Mutating a nanobody against the ribonuclease VapC

The target was a VapC ribonuclease from the Terrabacteria group, possibly a single domain of the full protein.

Target sequence: MANHAPVAYLDSSALIKLVIPEPESDALRVSLARWDRHAASALVRTEVVRAVVRVDGAARDPARLVVRALTLIAVSDEILDHAAELEPSGLRTLDSVHLASALALGDVLGPFVTYDVRLQDAARAAGLDVVAPG

The binder was a 116-residue nanobody, numbered here straight along its chain rather than by an antibody scheme.

Starting sequence: EVQLVESGGGLVQAGGSLRLSCAASGSISRMFAVGWYRQAPGKQRVVVASIGIFGNKDYSNSVKGRFTISRDNAKNTVYLQMNSLKPEDTAVYYCWLETLFGKNYWGQGTQVTVSS

Here is the predicted structure of the unmutated complex.
Amino acid sequence: MANHAPVAYLDSSALIKLVIPEPESDALRVSLARWDRHAASALVRTEVVRAVVRVDGAARDPARLVVRALTLIAVSDEILDHAAELEPSGLRTLDSVHLASALALGDVLGPFVTYDVRLQDAARAAGLDVVAPG
Amino acid sequence: EVQLVESGGGLVQAGGSLRLSCAASGSISRMFAVGWYRQAPGKQRVVVASIGIFGNKDYSNSVKGRFTISRDNAKNTVYLQMNSLKPEDTAVYYCWLETLFGKNYWGQGTQVTVSS
């Protein structure tokens, strides 16, 4: 059986902490170093850049560097349709796309890294290994 | 996988100058931080200077005003200009970088010896 290197999936809340220094940022980087591969939804090309610029315009280029270093999962028709079905119904649209994107990794998915409590709850209910180093 | 190769160390008289260089096998413009540590015999390896993701430069108190860190992203090279050297600066100097996802890479080190 081939041993596939697991992939750490990060949502926007985690990615923002890699750009904007916050109390959790150091612990997050220490944790992420345990994996060789890091992935996110292609949505983060827009979502993360816009979010960090609202805090500090100087963060635009650092955010773009972080996004370039990720394996980006395309927002396919299958992911969009799956995201539409995810529980609970109150999960925000972009959070549901993140969750569906992580689920699409299947057996190679390692940790699901998010600091959004509602997304954490949804991901745990879906059986994912939820991590929020702090 | 990133390899780091330091050069420019040597023997210098107190008050003199040296310029250290560190050539990286990969892009340094994509790193969370790049910089220099040093280790005197029997002592812990400690930070000397670093450049972070925002371009900010940080120096230990013992070297502020005497050392200048810089980088050339096109050459994937980090530099440490060391002026007004003191015998207390004698150490092995290590190039270091940290990736955006927290991995650390170290060079093999270059000896700097400052004679009084």

The site was a mostly helical surface. Target L18, L32, A69 and L70 formed a hydrophobic patch beside the strand residue H38, with the charged R29 and D36 nearby, and the nonpolar surface continued over V66, L65, P62, A59 and A58. The nanobody met it with all three CDR loops.

All structures and binding outcomes here were computed, and none was measured. Each variant was made from the incumbent, the best design up to that point, and compared with it.

1. The first variant was S29A+F101Y. Binder S29, in CDR1, grazed target L65, while F101, in CDR3, lay against target L18, L32, H38, A69 and L70 and made a backbone hydrogen bond with A33. Predicted affinity fell sharply, and the complex could no longer be placed with confidence. A tyrosine hydroxyl may have been hard to bury among leucines, although the two mutations were not separated.

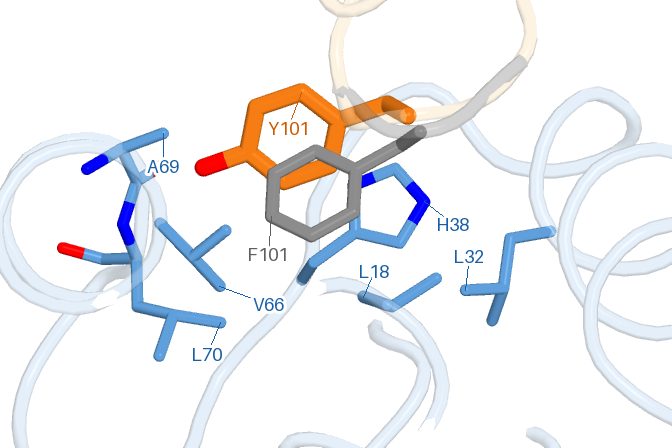
F101Y laid onto the incumbent's pose near target L18, L32, H38 and L70, with the old side chain gray, the new one orange and target residues blue. Throughout, dashed lines are the polar contacts of just the one model drawn; the text counts only contacts that most of the models share.

2. Next came F101N+G102E, replacing the same ring and the neighboring glycine, which brushed target R29 and A33. Relative to the incumbent, modelled affinity was greatly lowered. No reliable pose emerged. A small polar amide would cover the hydrophobic patch poorly, and a side chain at 102 could also have strained the loop.

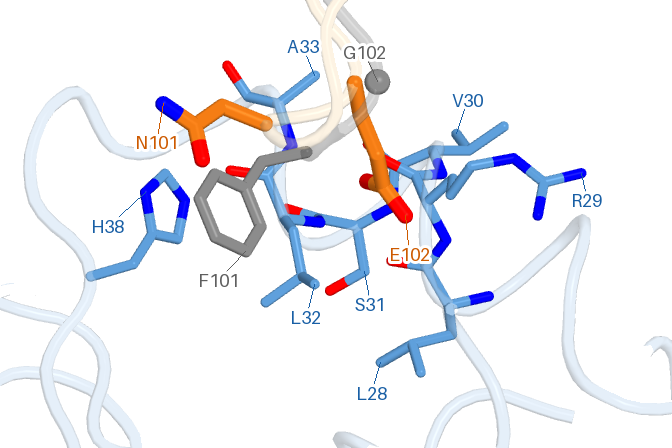
F101N+G102E laid onto the incumbent's pose, with target R29, L32, A33 and H38.

3. In I53L+F101H, the CDR2 isoleucine resting on target P62 changed along with the phenylalanine on the hydrophobic patch. The predicted outcome was a steep decline, with no trustworthy docking. Histidine kept a ring but a smaller, more polar one, which made it the likelier culprit on chemical grounds.

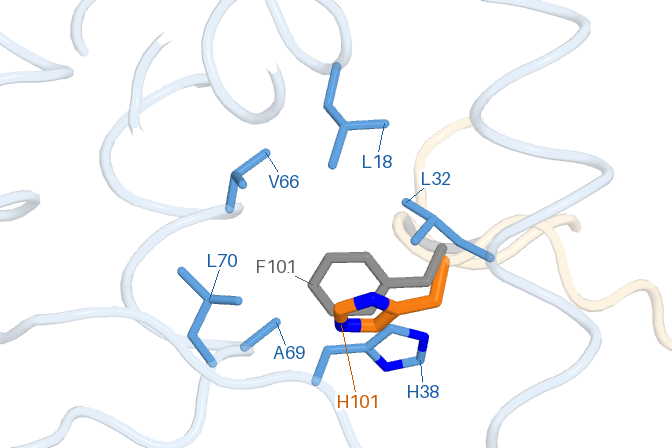
F101H laid onto the incumbent's pose, with target L18, L32, H38 and L70.

4. R30N+F101Q removed a CDR1 arginine that sat near the like charge of target R68, and again replaced the ring on the patch. The incumbent was expected to be by far the better binder. The variant's placement was uncertain. Any relief of repulsion was presumably outweighed by setting a polar amide against leucines.

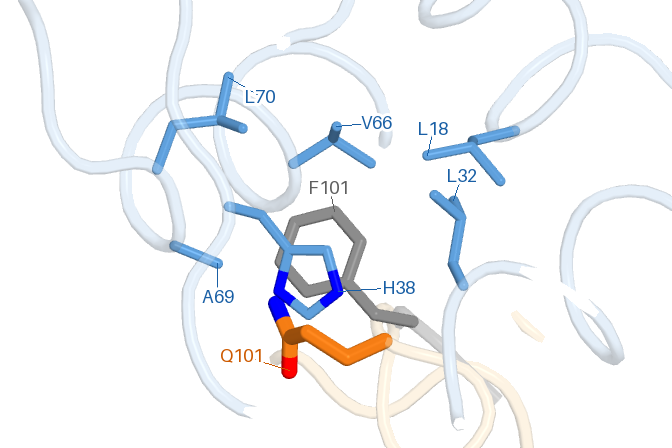
F101Q laid onto the incumbent's pose, with target L18, L32, A69 and L70.

5. R30L changed only the arginine near target R68. This variant lost much of its predicted affinity and had no dependable pose. The contacts did not explain this, since removing a like charge should if anything have helped.

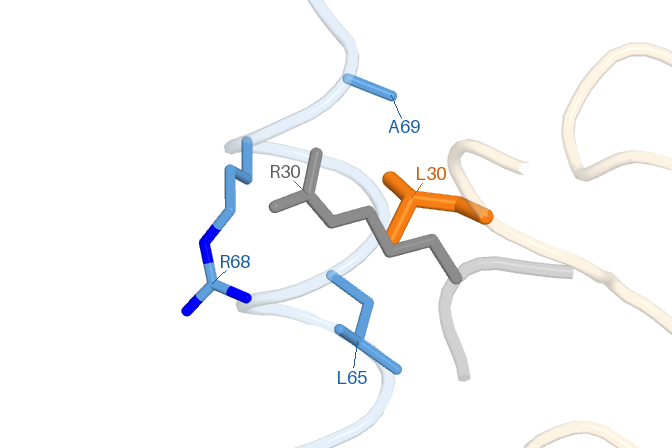
R30L with target L65, R68 and A69.

6. E98A+G102S altered two CDR3 residues, the glutamate salt-bridged to target R29 and the glycine that lightly touched R29 and A33. Computed affinity dropped heavily, and the binding mode became unclear. Alanine could not pair with the arginine, a plausible cause, but losing the flexible glycine may have counted too.

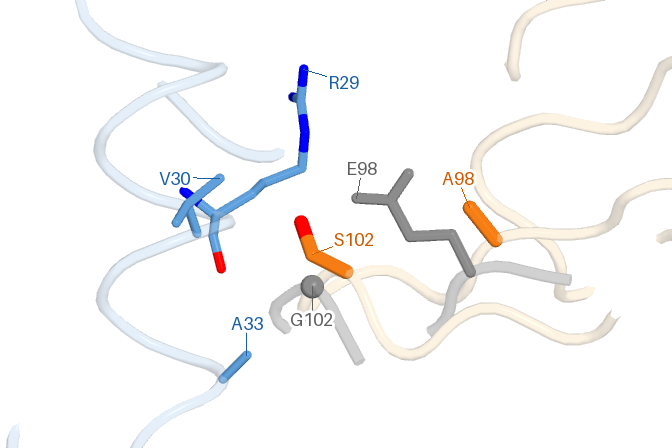
E98A+G102S with target R29, V30 and A33.

7. E98R+F101Y reversed the charge of the partner of target R29 and added a hydroxyl to the ring on the patch. Against the incumbent, predicted affinity was far lower. No convincing complex was found. An arginine facing an arginine would replace attraction with repulsion, though the tyrosine had also been in the first variant and could have been responsible.

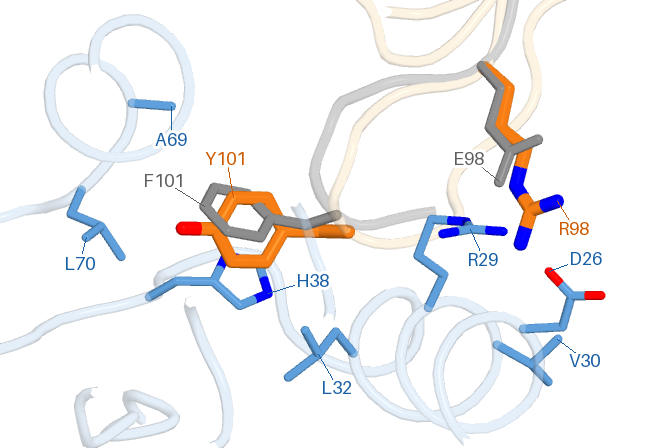
E98R+F101Y laid onto the incumbent's pose, with target D26, R29, L32 and H38.

8. F101E changed only the residue lying among target L18, L32, H38, A69 and L70. The result for modelled binding was a severe decline, without a credible pose. Here the loss belonged to position 101 alone. Glutamate probably gave up the ring's packing while also bringing a charge into a place with little to solvate it.

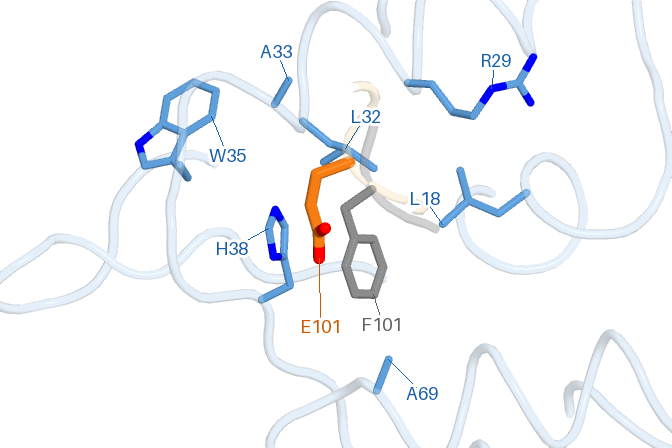
F101E laid onto the incumbent's pose, with target L18, R29, L32 and H38.

9. S29D put an acid in place of the binder serine that skimmed target L65. The incumbent was roughly matched as a predicted binder, and was retained. The aspartate made the same glancing contact with L65. The position was apparently peripheral enough to accept a charge without profiting from it.

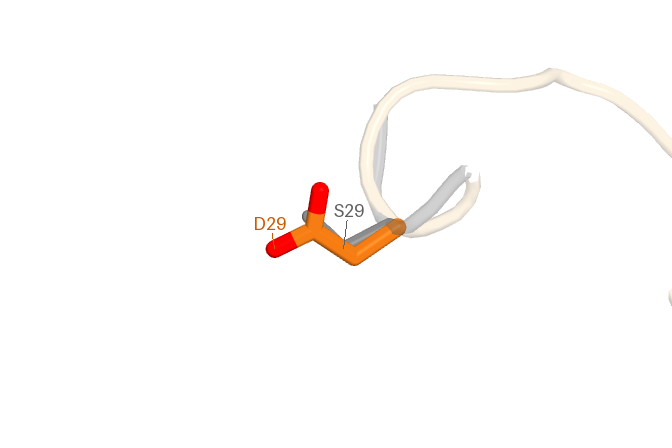
S29D, with no target residue close enough to be drawn.

10. K103I replaced the CDR3 lysine that lay on target A33 and formed a salt bridge with D36. The variant lost a great deal of predicted affinity, and its position on the target became unreliable. Lysine offered both an aliphatic stem for the alanine and a positive tip for the aspartate. Isoleucine, short, branched and neutral, could presumably supply only some of the packing.

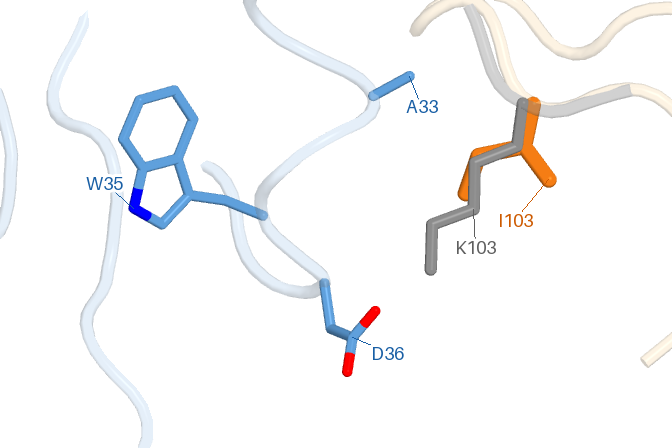
K103I with target A33, W35 and D36.

11. F101H+K103M changed both the ring on the patch and the lysine paired with target D36. Computed affinity decreased steeply, and no pose was well supported. Methionine preserved a long flexible chain but not the charge. That fitted a need for the salt bridge, although the histidine alone might have accounted for the loss.

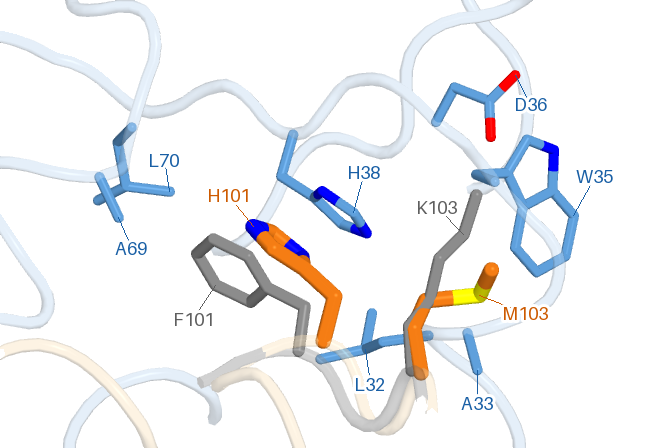
F101H+K103M laid onto the incumbent's pose, with target L32, A33, D36 and H38.

12. F32L+F101L turned two binder phenylalanines into leucines, one in CDR1 against target R29 and the other on the patch. Predicted affinity was lowered drastically, leaving the docking in doubt. Both positions stayed nonpolar, so hydrophobicity was evidently not enough at one or both. A flat ring may have been needed to lie along the arginine or to fill the patch.

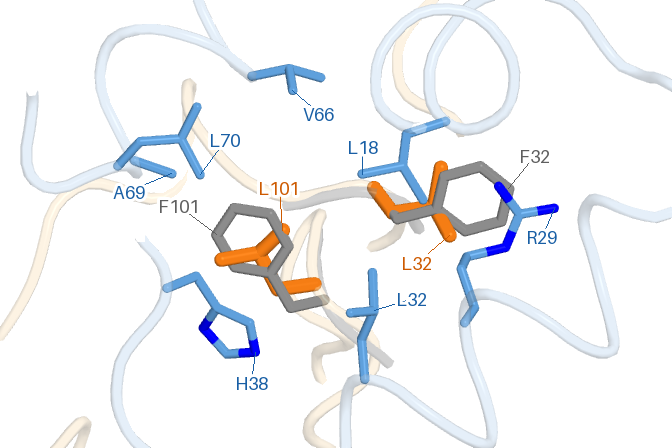
F32L+F101L with target L18, R29, L32 and L70.

13. F101G removed the side chain that touched target L18, L32, H38, A69 and L70. The computed outcome was a large decline, with no settled pose. Glycine could in principle still make the backbone bond to target A33 and introduced no charge, so the likely cause was lost packing, perhaps with a floppier loop.

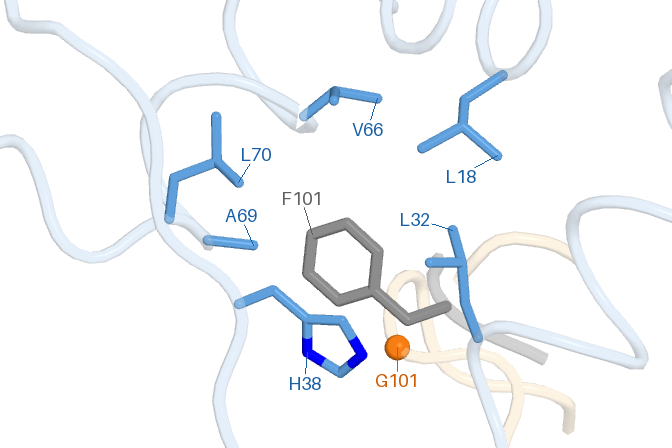
F101G laid onto the incumbent's pose, with target L18, L32, H38 and L70.

14. F32I+F101W put a branched aliphatic residue in place of the ring on target R29, and a larger aromatic in place of the ring on the patch. The incumbent remained much the better predicted binder. The variant could not be docked reliably. Tryptophan may have been too bulky, or isoleucine a poor partner for the arginine, and the pair could not distinguish these.

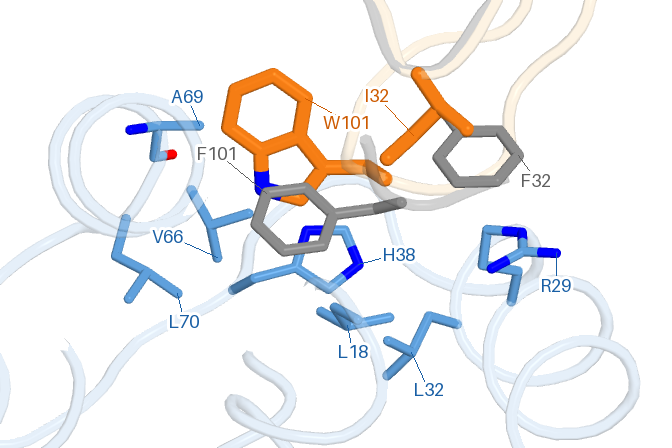
F32I+F101W laid onto the incumbent's pose, with target L18, R29, L32 and L70.

15. I53L changed only the CDR2 residue resting on target P62. The variant gained predicted affinity and became the incumbent. Leucine lay on the same proline, so no new contact explained the gain, though moving the branch point outward may have improved the fit. The result also pointed to F101H as the trouble in variant 3.

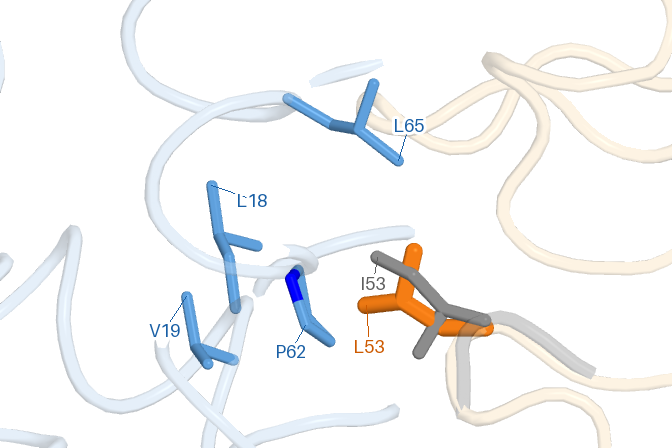
I53L with target L18, V19, P62 and L65.

16. R30N+F54Y was added to I53L. Binder R30 had been near target R68, and F54, in CDR2, had covered target A58, A59 and P62. Modelled affinity increased, and both mutations were carried forward. Y54 kept that packing and added a hydrogen bond to the backbone of target V19, while N30 just reached L65 and shed the like charge. The new bond and the relieved repulsion could each have helped, but neither was isolated, and R30L had shown that removing the charge was not sufficient.

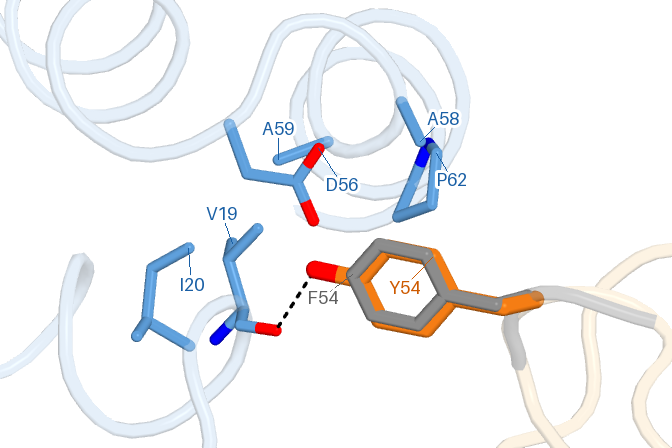
F54Y with target V19, A58, A59 and P62.

17. F32H+G52N followed on that background. Binder F32 had rested against target R29, and G52, in CDR2, had no consistent target contact. Predicted affinity was raised again, making this the incumbent. H32 still lay against R29 and now also hydrogen-bonded to it, as a neutral imidazole can. N52 made no lasting contact itself, but its neighbor L53 now reached target L65 as well. Either the added bond or a subtle shift in CDR2 could have produced the gain.

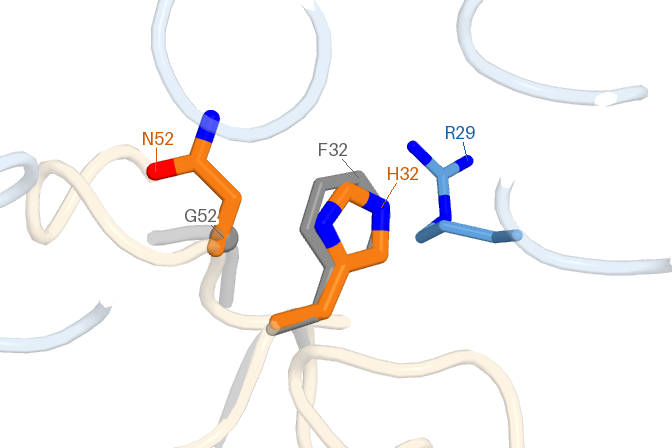
F32H+G52N with target R29.

18. F101G was made on this incumbent, where the ring still lay among target L18, L32, H38, A69 and L70. The outcome for predicted binding was a steep decline, and confidence in the pose was lost. The additional CDR1 and CDR2 contacts apparently could not make up for an uncovered patch, and F101 was kept.

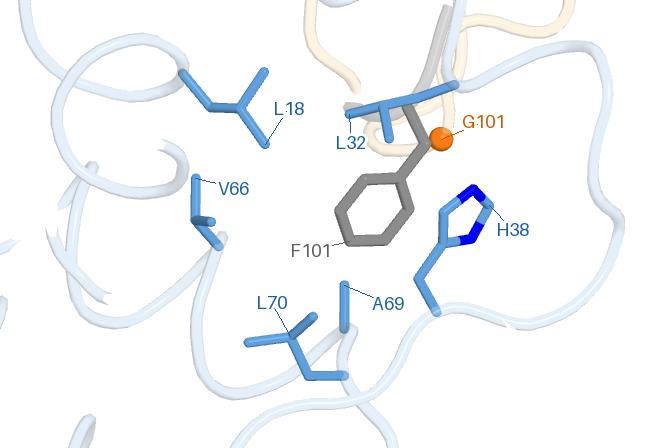
F101G laid onto the incumbent's pose, with target L18, L32, V66 and L70.

The best design overall was variant 17, carrying R30N+F32H+G52N+I53L+F54Y. It was predicted to bind far better than the start, with a confidently modelled interface.

Final sequence: EVQLVESGGGLVQAGGSLRLSCAASGSISNMHAVGWYRQAPGKQRVVVASINLYGNKDYSNSVKGRFTISRDNAKNTVYLQMNSLKPEDTAVYYCWLETLFGKNYWGQGTQVTVSS

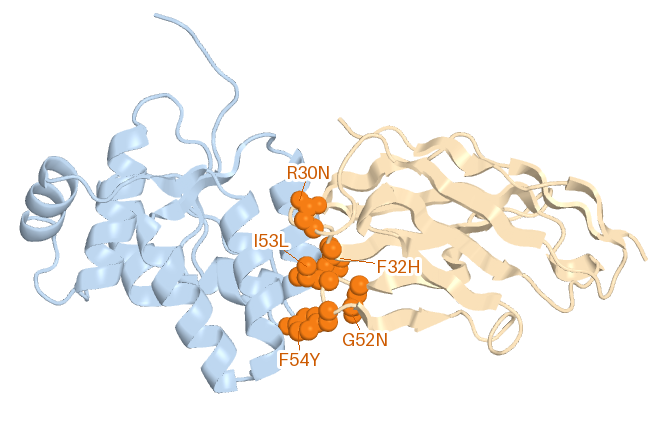
The final complex, with the target pale blue, the binder pale orange and the side chains that differ from the start as orange spheres.

On this target the predictions favored an intact CDR3. Binder F101 filled the patch of target L18, L32, H38, A69 and L70, and every variant that replaced it fared far worse, although only glutamate and glycine were tried singly. Beside it, binder L100 covered target L65 and V66 and was never varied. The predictions also favored complementary charges, an acid at binder 98 for target R29 and a lysine at 103 for target D36, with the cleaner evidence at 103. Glycine 102 was changed only in losing pairs and is safest left alone.

The predicted gains came from CDR1 and CDR2, with leucine at binder 53 on target P62 and, in paired mutations, rings that both pack and hydrogen-bond: histidine at 32 for target R29 and tyrosine at 54 for the V19 backbone. The calculations argued against shrinking or charging binder 101, breaking the salt bridges, or putting leucine at binder 30.